Reshaping a nanobody against a Lasiodiplodia cyclase

The target is a cyclase from Lasiodiplodia: MNDDIININTQSSTQWDGFRHHAWAQNGGLQTRGVLVDWAGWARKQDIPINFLEGSIIPLDHVKAIISEKKIELRPGDVLFIRSGFAEFLKALSVEDQLNISQRSPPEYIGLESTKATLRWFWENQLSAVAGDTFGLETMGGSNTEYLLHQWLLAGWGMPIGELFDLEELAERCAQEGRYTFYLSSVPVKMPGGVASPPNAVAIL

The starting binder is a nanobody: QVQLVETGGGLVQPGGSLRLSCTASGFTFSLAVMTWYRQAPGKQRELVAVIWIFLDITNYTDSVRGRFTISRDNTKNMVYLQMNSLKPEDTAVYYCNVQNSGSWGQGTQVTVSS

Predicted complex (target, then binder):
């Protein structure tokens, strides 16, 4: 039996966006299965060069391949976490390179492929939420004109999007155990007047 | 409008410690990338440390690594620079900055002398 508890928040920066997570906070939180797609780890094993900038995408076909390779059958109510490896990338850089990247406008960090096929796939699997380890699921901060996933998930279906999750320890532990599913407990903080909330989220392996 | 206020400088003996503070406003603090710079007399301003607030990722120039620690308090919108094992070559005016946006505070003087 696995009893590891992993905090997947960053301090106050990690958040759920969307109206539905407000209902979670009022009803005792979200208690469900989490699924980790460690795309960075998989891409490295496939010898695929990773470009973390310039609006690079994580293809849906890669996400599907990882889920299939890990023999995961998605279930209605699952929460999908996608690790791009952005945090690992930043930690490996010189201080000068980190500064240079921070000055980019727009930021254009790596994110999930934003297509009709991706939206259909999320809908067909009846996910409760999706999450990533950058500012947004598909794109970084300030450039909202390319947030097709945000528009459809939040406005269309009311599916929350998780942003800025710290997935590094979770990814290491999943790899060590050979298991990429876990118990997710999230009791979001109520945020008056806003649609984004700190998640108070842990993963239990 | 970005406002940055540095405090905590002073005169200290070699080997001593100081903690600098930066109060920041006029931007979304929790999503910021913030830096400390320093400028010694007659020299160019040089980078000291960086923190990616949202990821809590920090980095340092080689001359201060292991002696200085950058940190933040999101509830107070503050960034700190804990400076230990200070040396005379650390003498400078220290500035905090957000994403190198061109907005600067007055800085705080750190003087390390015997």
């Amino acid at each position: 039996m696995n009893d590891d508890i992993i905090n997947i928040n960053t301090q106050s920066s990690t958040q759920w966006d969307g109206f539905r997570h407000h209902a979670w906070a009022q009803n005792g939180g979200l208690q469900t299965r989490g699924v980790l797609v460690d795309w960075a780890g998989w891409a490295r094993k496939q010898d695929i060069p990773i470009n973390f900038l310039e609006g690079s995408i994580i293809p849906l076909d890669h996400v599907k391949a990882i889920i299939s390779e890990k023999k995961i059958e998605l279930r209605p109510g699952d929460v999908l976490f996608i690790r791009s490896g952005f945090a690992e990338f930043l930690k490996a850089l010189s201080v000068e390179d980190q500064l240079n990247i921070s000055q980019r406008s727009p930021p254009e960090y790596i994110g999930l492929e934003s297509t009709k096929a991706t939206l259909r796939w999320f809908w067909e699997n009846q996910l409760s939420a999706v999450a990533g380890d950058t500012f947004g699921l598909e794109t970084m901060g300030g450039s909202n004109t390319e947030y097709l996933l945000h528009q459809w998930l939040l406005a269309g279906w009311g599916m929350p999007i998780g942003e800025l999750f710290d997935l590094e320890e979770l990814a290491e532990r999943c790899a060590q155990e050979g298991r990429y599913t876990f118990y997710l407990s999230s009791v979001p903080v109520k945020m008056p007047g806003g649609v984004a909330s700190p998640p108070n989220a842990v993963a239990i392996l | 409008q970005v406002q940055l206020v540095e405090t905590g400088g002073g005169l200290v003996q070699p080997g001593g410690s100081l903690r600098l503070s930066c109060t920041a406003s006029g931007f979304t603090f929790s999503l910021a990338v913030m830096t400390w710079y320093r400028q010694a007399p007659g020299k160019q301003r040089e980078l000291v440390a960086v923190i990616w607030i949202f990821l809590d990722i920090t980095n340092y120039t080689d001359s201060v690594r292991g002696r200085f620690t950058i940190s933040r308090d999101n509830t107070k919108n503050m960034v700190y620079l804990q400076m230990n094992s200070l040396k005379p070559e650390d003498t400078a005016v220290y500035y905090c900055n957000v994403q190198n946006s061109g907005s600067w505070g007055q800085g705080t003087q750190v003087t390390v002398s015997s």

The site has a helical face, including target Leu90, Val95, Gln98, Leu99 and Ser102, and a loop region, including target Thr10, Phe135 and Leu164. Residues are numbered sequentially along each chain, without an antibody numbering scheme. All structures and binding outcomes here are computed, not measured.

The first mutant has valine in place of binder Thr35 and histidine in place of Trp52, and is predicted to be strongly deleterious. Thr35, in CDR1, only grazes target Leu99, whereas Trp52, in CDR2, lies against target Leu90, Gln98, Ile101 and Ser102 and hydrogen-bonds to Gln98. Losing the large ring is the likelier cause, though the mutant cannot be placed reliably.

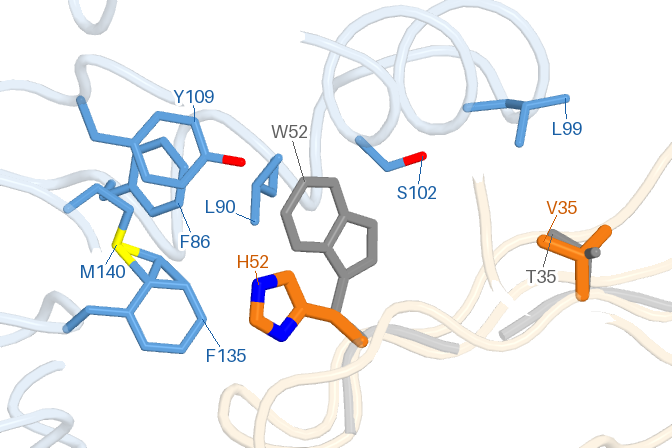
Binder His52 and Val35 overlaid on the earlier pose near target Leu90, Leu99 and Ser102, with old side chains gray, new ones orange and target residues blue. In every panel, a dashed line is a polar contact in that particular model; the discussion ignores those that don't recur across predictions.

Phenylalanine in place of binder Trp52, with isoleucine in place of Leu55, is predicted to destabilize the complex severely. Leu55, also in CDR2, normally touches target Phe86. No trustworthy pose emerges, so the smaller ring and the altered branching cannot be judged separately.

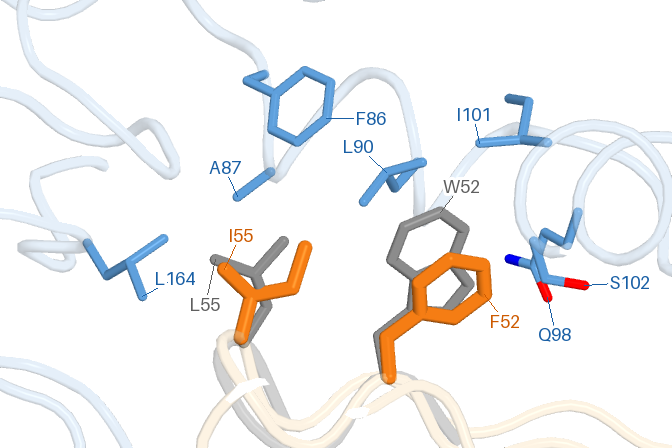
Binder Phe52 and Ile55 with target Phe86, Leu90 and Gln98.

Glycine in place of binder Ser30 is predicted to be neutral. This CDR1 residue hydrogen-bonds to target Ser13 through its backbone, as glycine also does. A bond from binder Arg72 to target Gln11 disappears at no evident cost, and the starting design remains the running best.

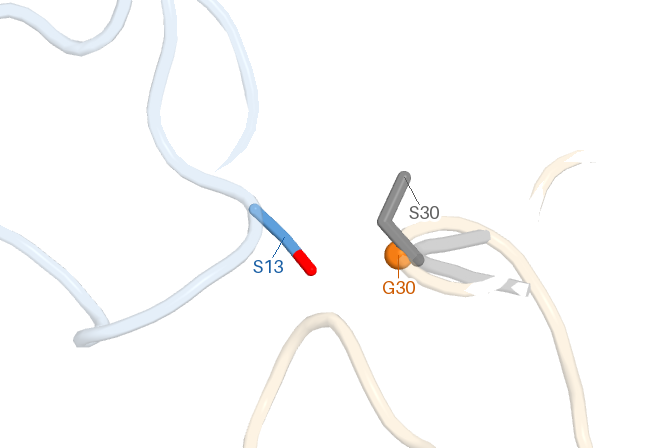
Glycine in place of binder Ser30, with target Ser13.

Arginine in place of binder Ser30 and serine in place of Ala32 are together predicted to be beneficial. The long arginine hydrogen-bonds to the backbone of target Ser13 and reaches target Gln15, resting against it and bonding to it. Binder Ile53 also gains a backbone bond to that serine. Position 32 makes no lasting contact before or after, suggesting that arginine contributes more. Both replacements enter the running best.

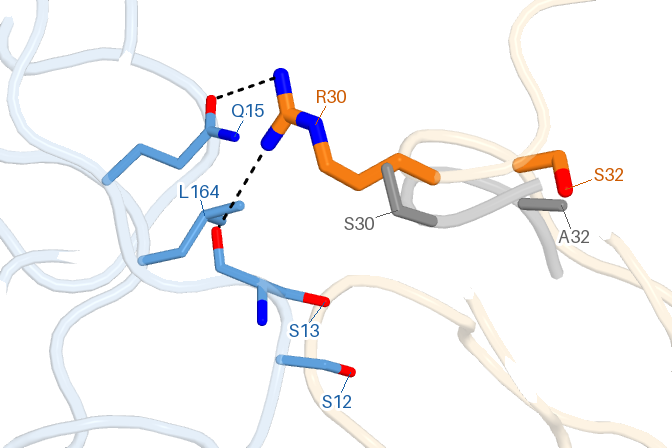
Binder Arg30 and Ser32 with target Ser12, Ser13 and Gln15.

With threonine in place of binder Val33, predicted stability is essentially unchanged. The two similarly shaped CDR1 side chains both touch target Ser102. Binder Asn100 gains a bond to the backbone of target Gln103, while binder Arg30 loses its bond to target Ser13. Valine stays.

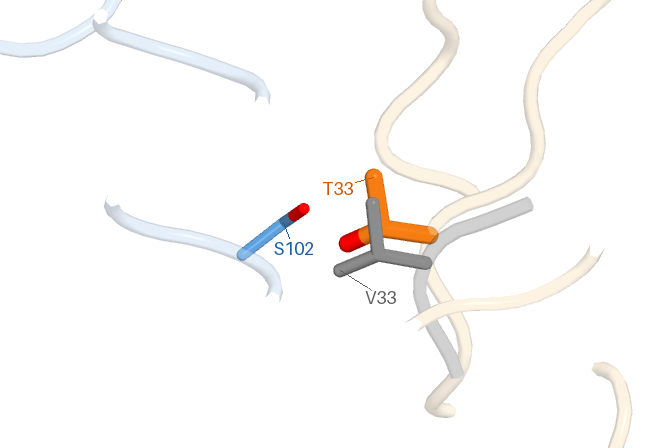
Threonine in place of binder Val33, with target Ser102.

Phenylalanine in place of both binder Trp52 and Leu55 is predicted to be highly deleterious. The original pair covers target Phe86, Leu90 and their neighbors, but the mutant has no dependable pose. A ring at 55 apparently cannot make up for a smaller one at 52.

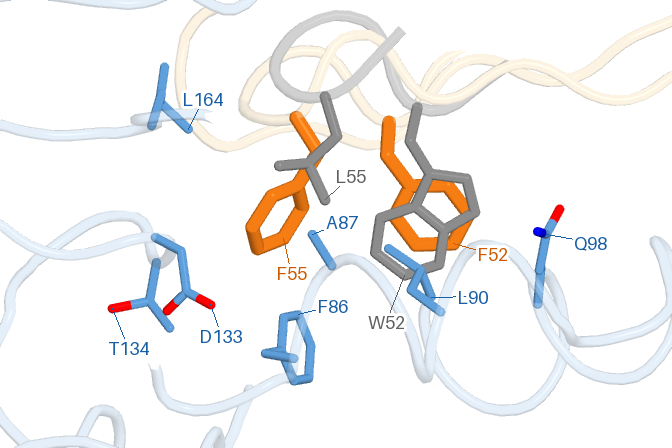
Binder Phe52 and Phe55 with target Phe86, Leu90 and Gln98.

A mutant with phenylalanine in place of binder Trp52 and aspartate in place of Gly102 is predicted to destabilize the complex. Phenylalanine still meets target Leu90, Gln98 and Ser102, but misses Ile101 and lacks the ring NH to bond with Gln98. Binder Asn59 bonds to that glutamine instead. Binder position 102, in CDR3, has no stable contact in either form, which points toward the loss of tryptophan.

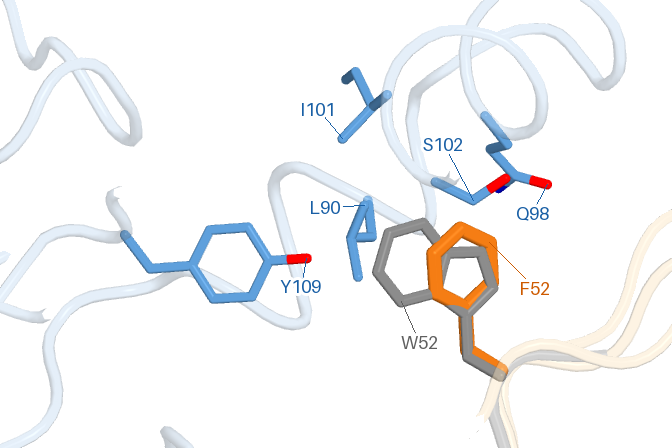
Phenylalanine in place of binder Trp52, with target Leu90, Gln98 and Ile101.

Tyrosine in place of binder Trp52, with glutamine in place of Thr58, is predicted to be strongly deleterious. Thr58, in CDR2, merely brushes target Gln98. The new contacts are uncertain, but the pattern suggests that a single ring, even a polar one, substitutes poorly for tryptophan.

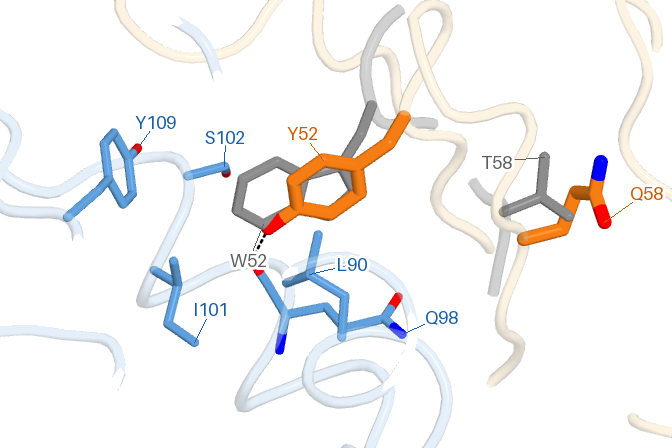
Binder Tyr52 and Gln58 with target Leu90, Gln98 and Ser102.

Phenylalanine in place of binder Leu31, together with tyrosine in place of Phe54, is predicted to be deleterious. Position 31, in CDR1, keeps its contact with target Phe135 and adds target Leu164. Binder Tyr54, in CDR2, touches those same two residues, as Phe54 does, and makes a backbone bond to target Thr10. Binder Arg30, however, loses its bond to target Ser13 and its packing against Gln15, perhaps because the larger side chains shift the loop.

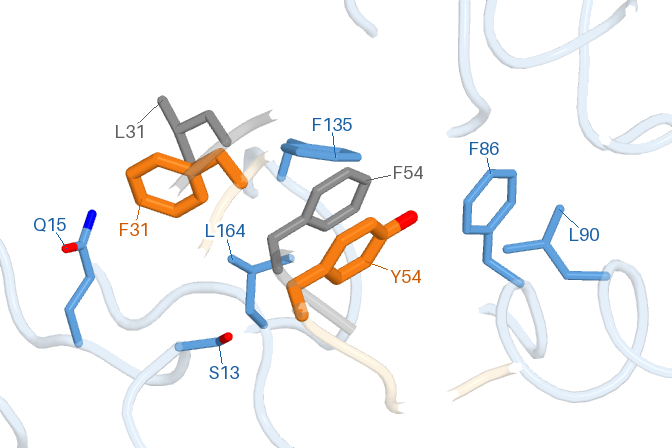
Binder Phe31 and Tyr54 with target Ser13, Gln15, Phe135 and Leu164.

Glutamate in place of binder Val50 and aspartate in place of Asn59 are predicted to destabilize the complex greatly. Both original CDR2 residues touch target Val95, and the asparagine bonds to the backbone of target Leu93. Two carboxylates are probably costly to bury on this hydrophobic patch, although no credible pose is available to confirm it.

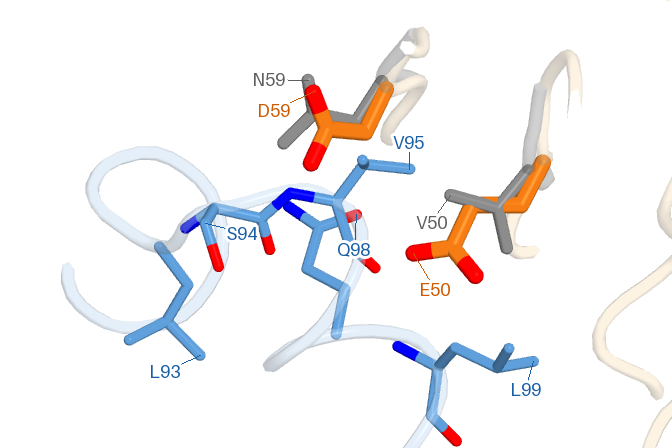
Binder Glu50 and Asp59 overlaid on the earlier pose near target Leu93, Val95 and Gln98.

Phenylalanine in place of binder Ile57, with leucine in place of Gln99, is predicted to be severely deleterious. Ile57, in CDR2, nestles against target Ala87, Leu90 and Lys91, while binder Gln99, in CDR3, hydrogen-bonds to target Ser102 and Gln103. The mutant cannot be positioned with confidence; added bulk, lost bonds or both may be responsible.

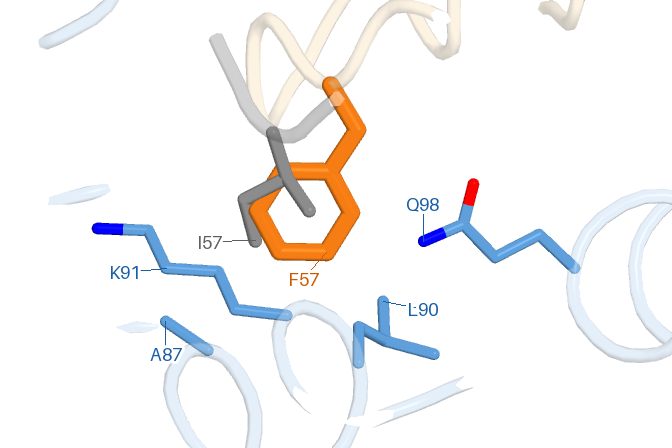
Phenylalanine in place of binder Ile57, with target Ala87, Leu90 and Lys91.

Leucine in place of binder Phe54 is predicted to destabilize the complex sharply. It still touches target Phe135 and Leu164, but its neighbors rearrange: binder Trp52 and Leu55 gain contact with target Phe135, binder Leu31 loses it, and Arg30 loosens its hold on target Ser13 and Gln15. These exchanges do not clearly explain so large a penalty.

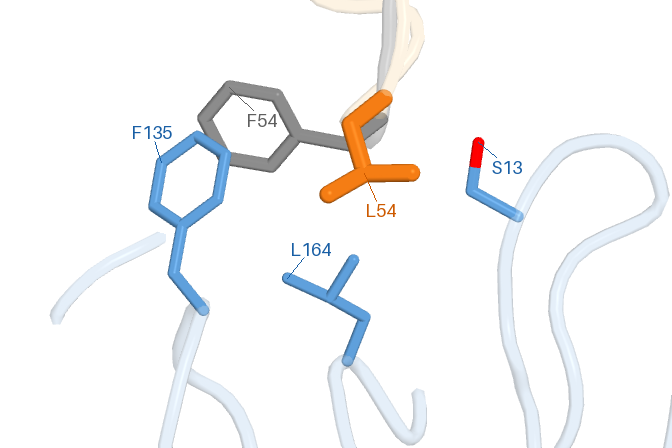
Leucine in place of binder Phe54, with target Ser13, Phe135 and Leu164.

On its own, phenylalanine in place of binder Leu31 is predicted to be deleterious. It again adds target Leu164 to Phe135, while binder Gln99 loses its packing against target Ser102. This replacement could therefore account for the earlier penalty when paired with Tyr54.

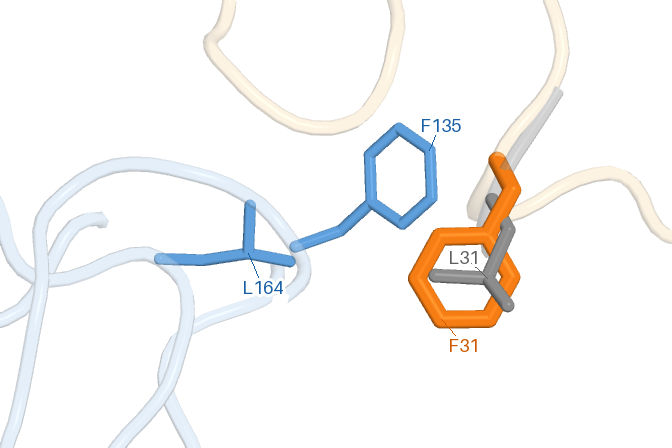
Phenylalanine in place of binder Leu31, with target Phe135 and Leu164.

Arginine in place of binder Leu31, with histidine in place of Thr58, is predicted to stabilize the complex. Arginine keeps the contact with target Phe135 and adds a salt bridge to target Glu163, the likeliest source of the gain, since position 58 still only skims target Gln98. Binder Leu47 and Val50 gain contacts on the helical face, though binder Arg30 and Trp52 lose hydrogen bonds. This mutant becomes the running best.

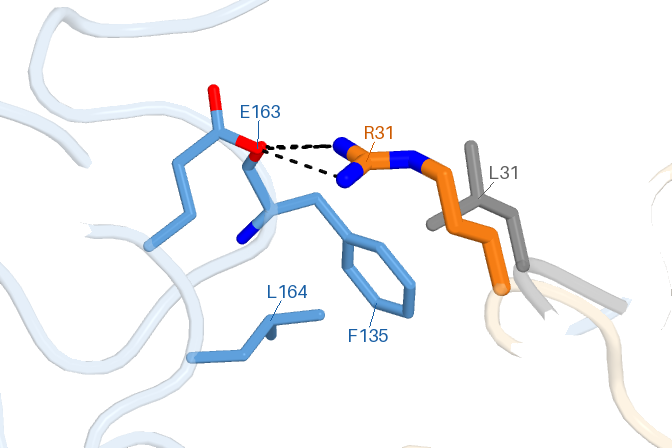
Arginine in place of binder Leu31, with target Phe135, Glu163 and Leu164.

Alanine in place of binder Phe54 is predicted to be beneficial and is carried forward. It retains contact with target Leu164 and makes a backbone bond to target Thr10, while binder Trp52 gains a bond to the backbone of target Gln98. A small residue may let the loop settle beside binder Arg31. The mutant with leucine at 54 lacks that arginine, so size alone need not explain their difference.

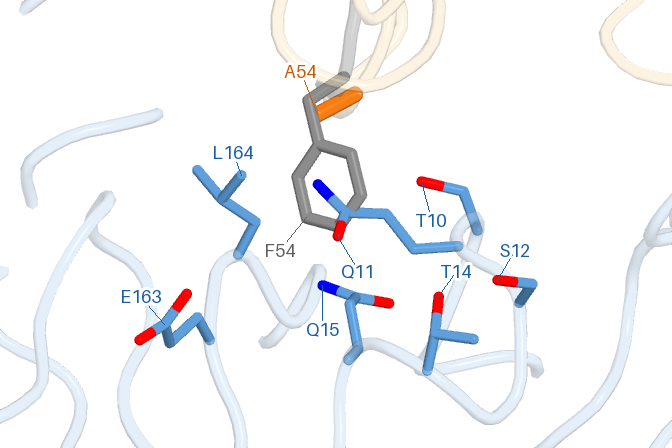
Alanine in place of binder Phe54, with target Thr10, Glu163 and Leu164.

Phenylalanine in place of binder Arg31, with threonine in place of His58, is predicted to destabilize the complex. The ring touches target Phe135 but forfeits the bond to its backbone, the contact with target Leu164 and the salt bridge to Glu163. Position 58 remains marginal, again implicating position 31 without isolating it.

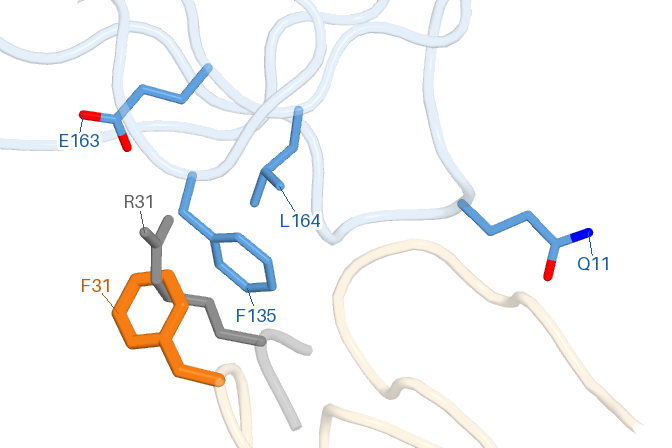
Phenylalanine in place of binder Arg31, with target Phe135, Glu163 and Leu164.

The best design overall carries Arg30, Arg31, Ser32, Ala54 and His58, and is predicted with a confident interface to bind far better than the start: QVQLVETGGGLVQPGGSLRLSCTASGFTFRRSVMTWYRQAPGKQRELVAVIWIALDIHNYTDSVRGRFTISRDNTKNMVYLQMNSLKPEDTAVYYCNVQNSGSWGQGTQVTVSS

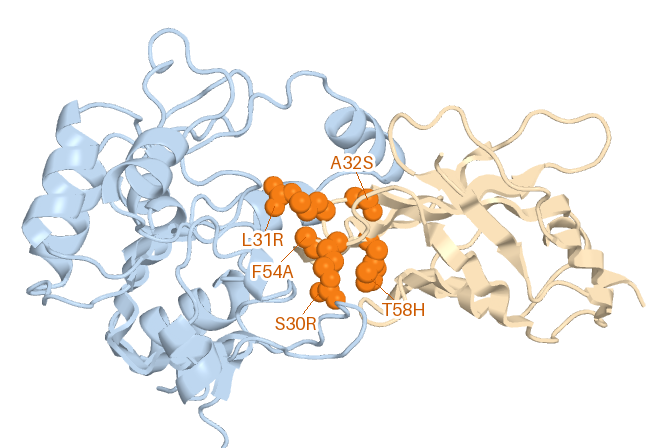
The final complex, with the target pale blue, the binder pale orange and the replaced side chains as orange spheres.

On the target's helical face, the predictions favor a binder with tryptophan at 52, aliphatic side chains at 47, 50 and 57, and uncharged amides at 59 and 99. Toward the target's loops, they favor arginine at binder position 31, which spans target Phe135 and Glu163, with alanine at 54 once that arginine is present. Arginine at 30 accompanies a gain, although its early hydrogen bonds do not persist. The predictions disfavor phenylalanine at 31 and, in the background tested, leucine at 54. Evidence from paired replacements also argues against smaller rings at 52, acids at 50 and 59, and phenylalanine at 57 combined with leucine at 99.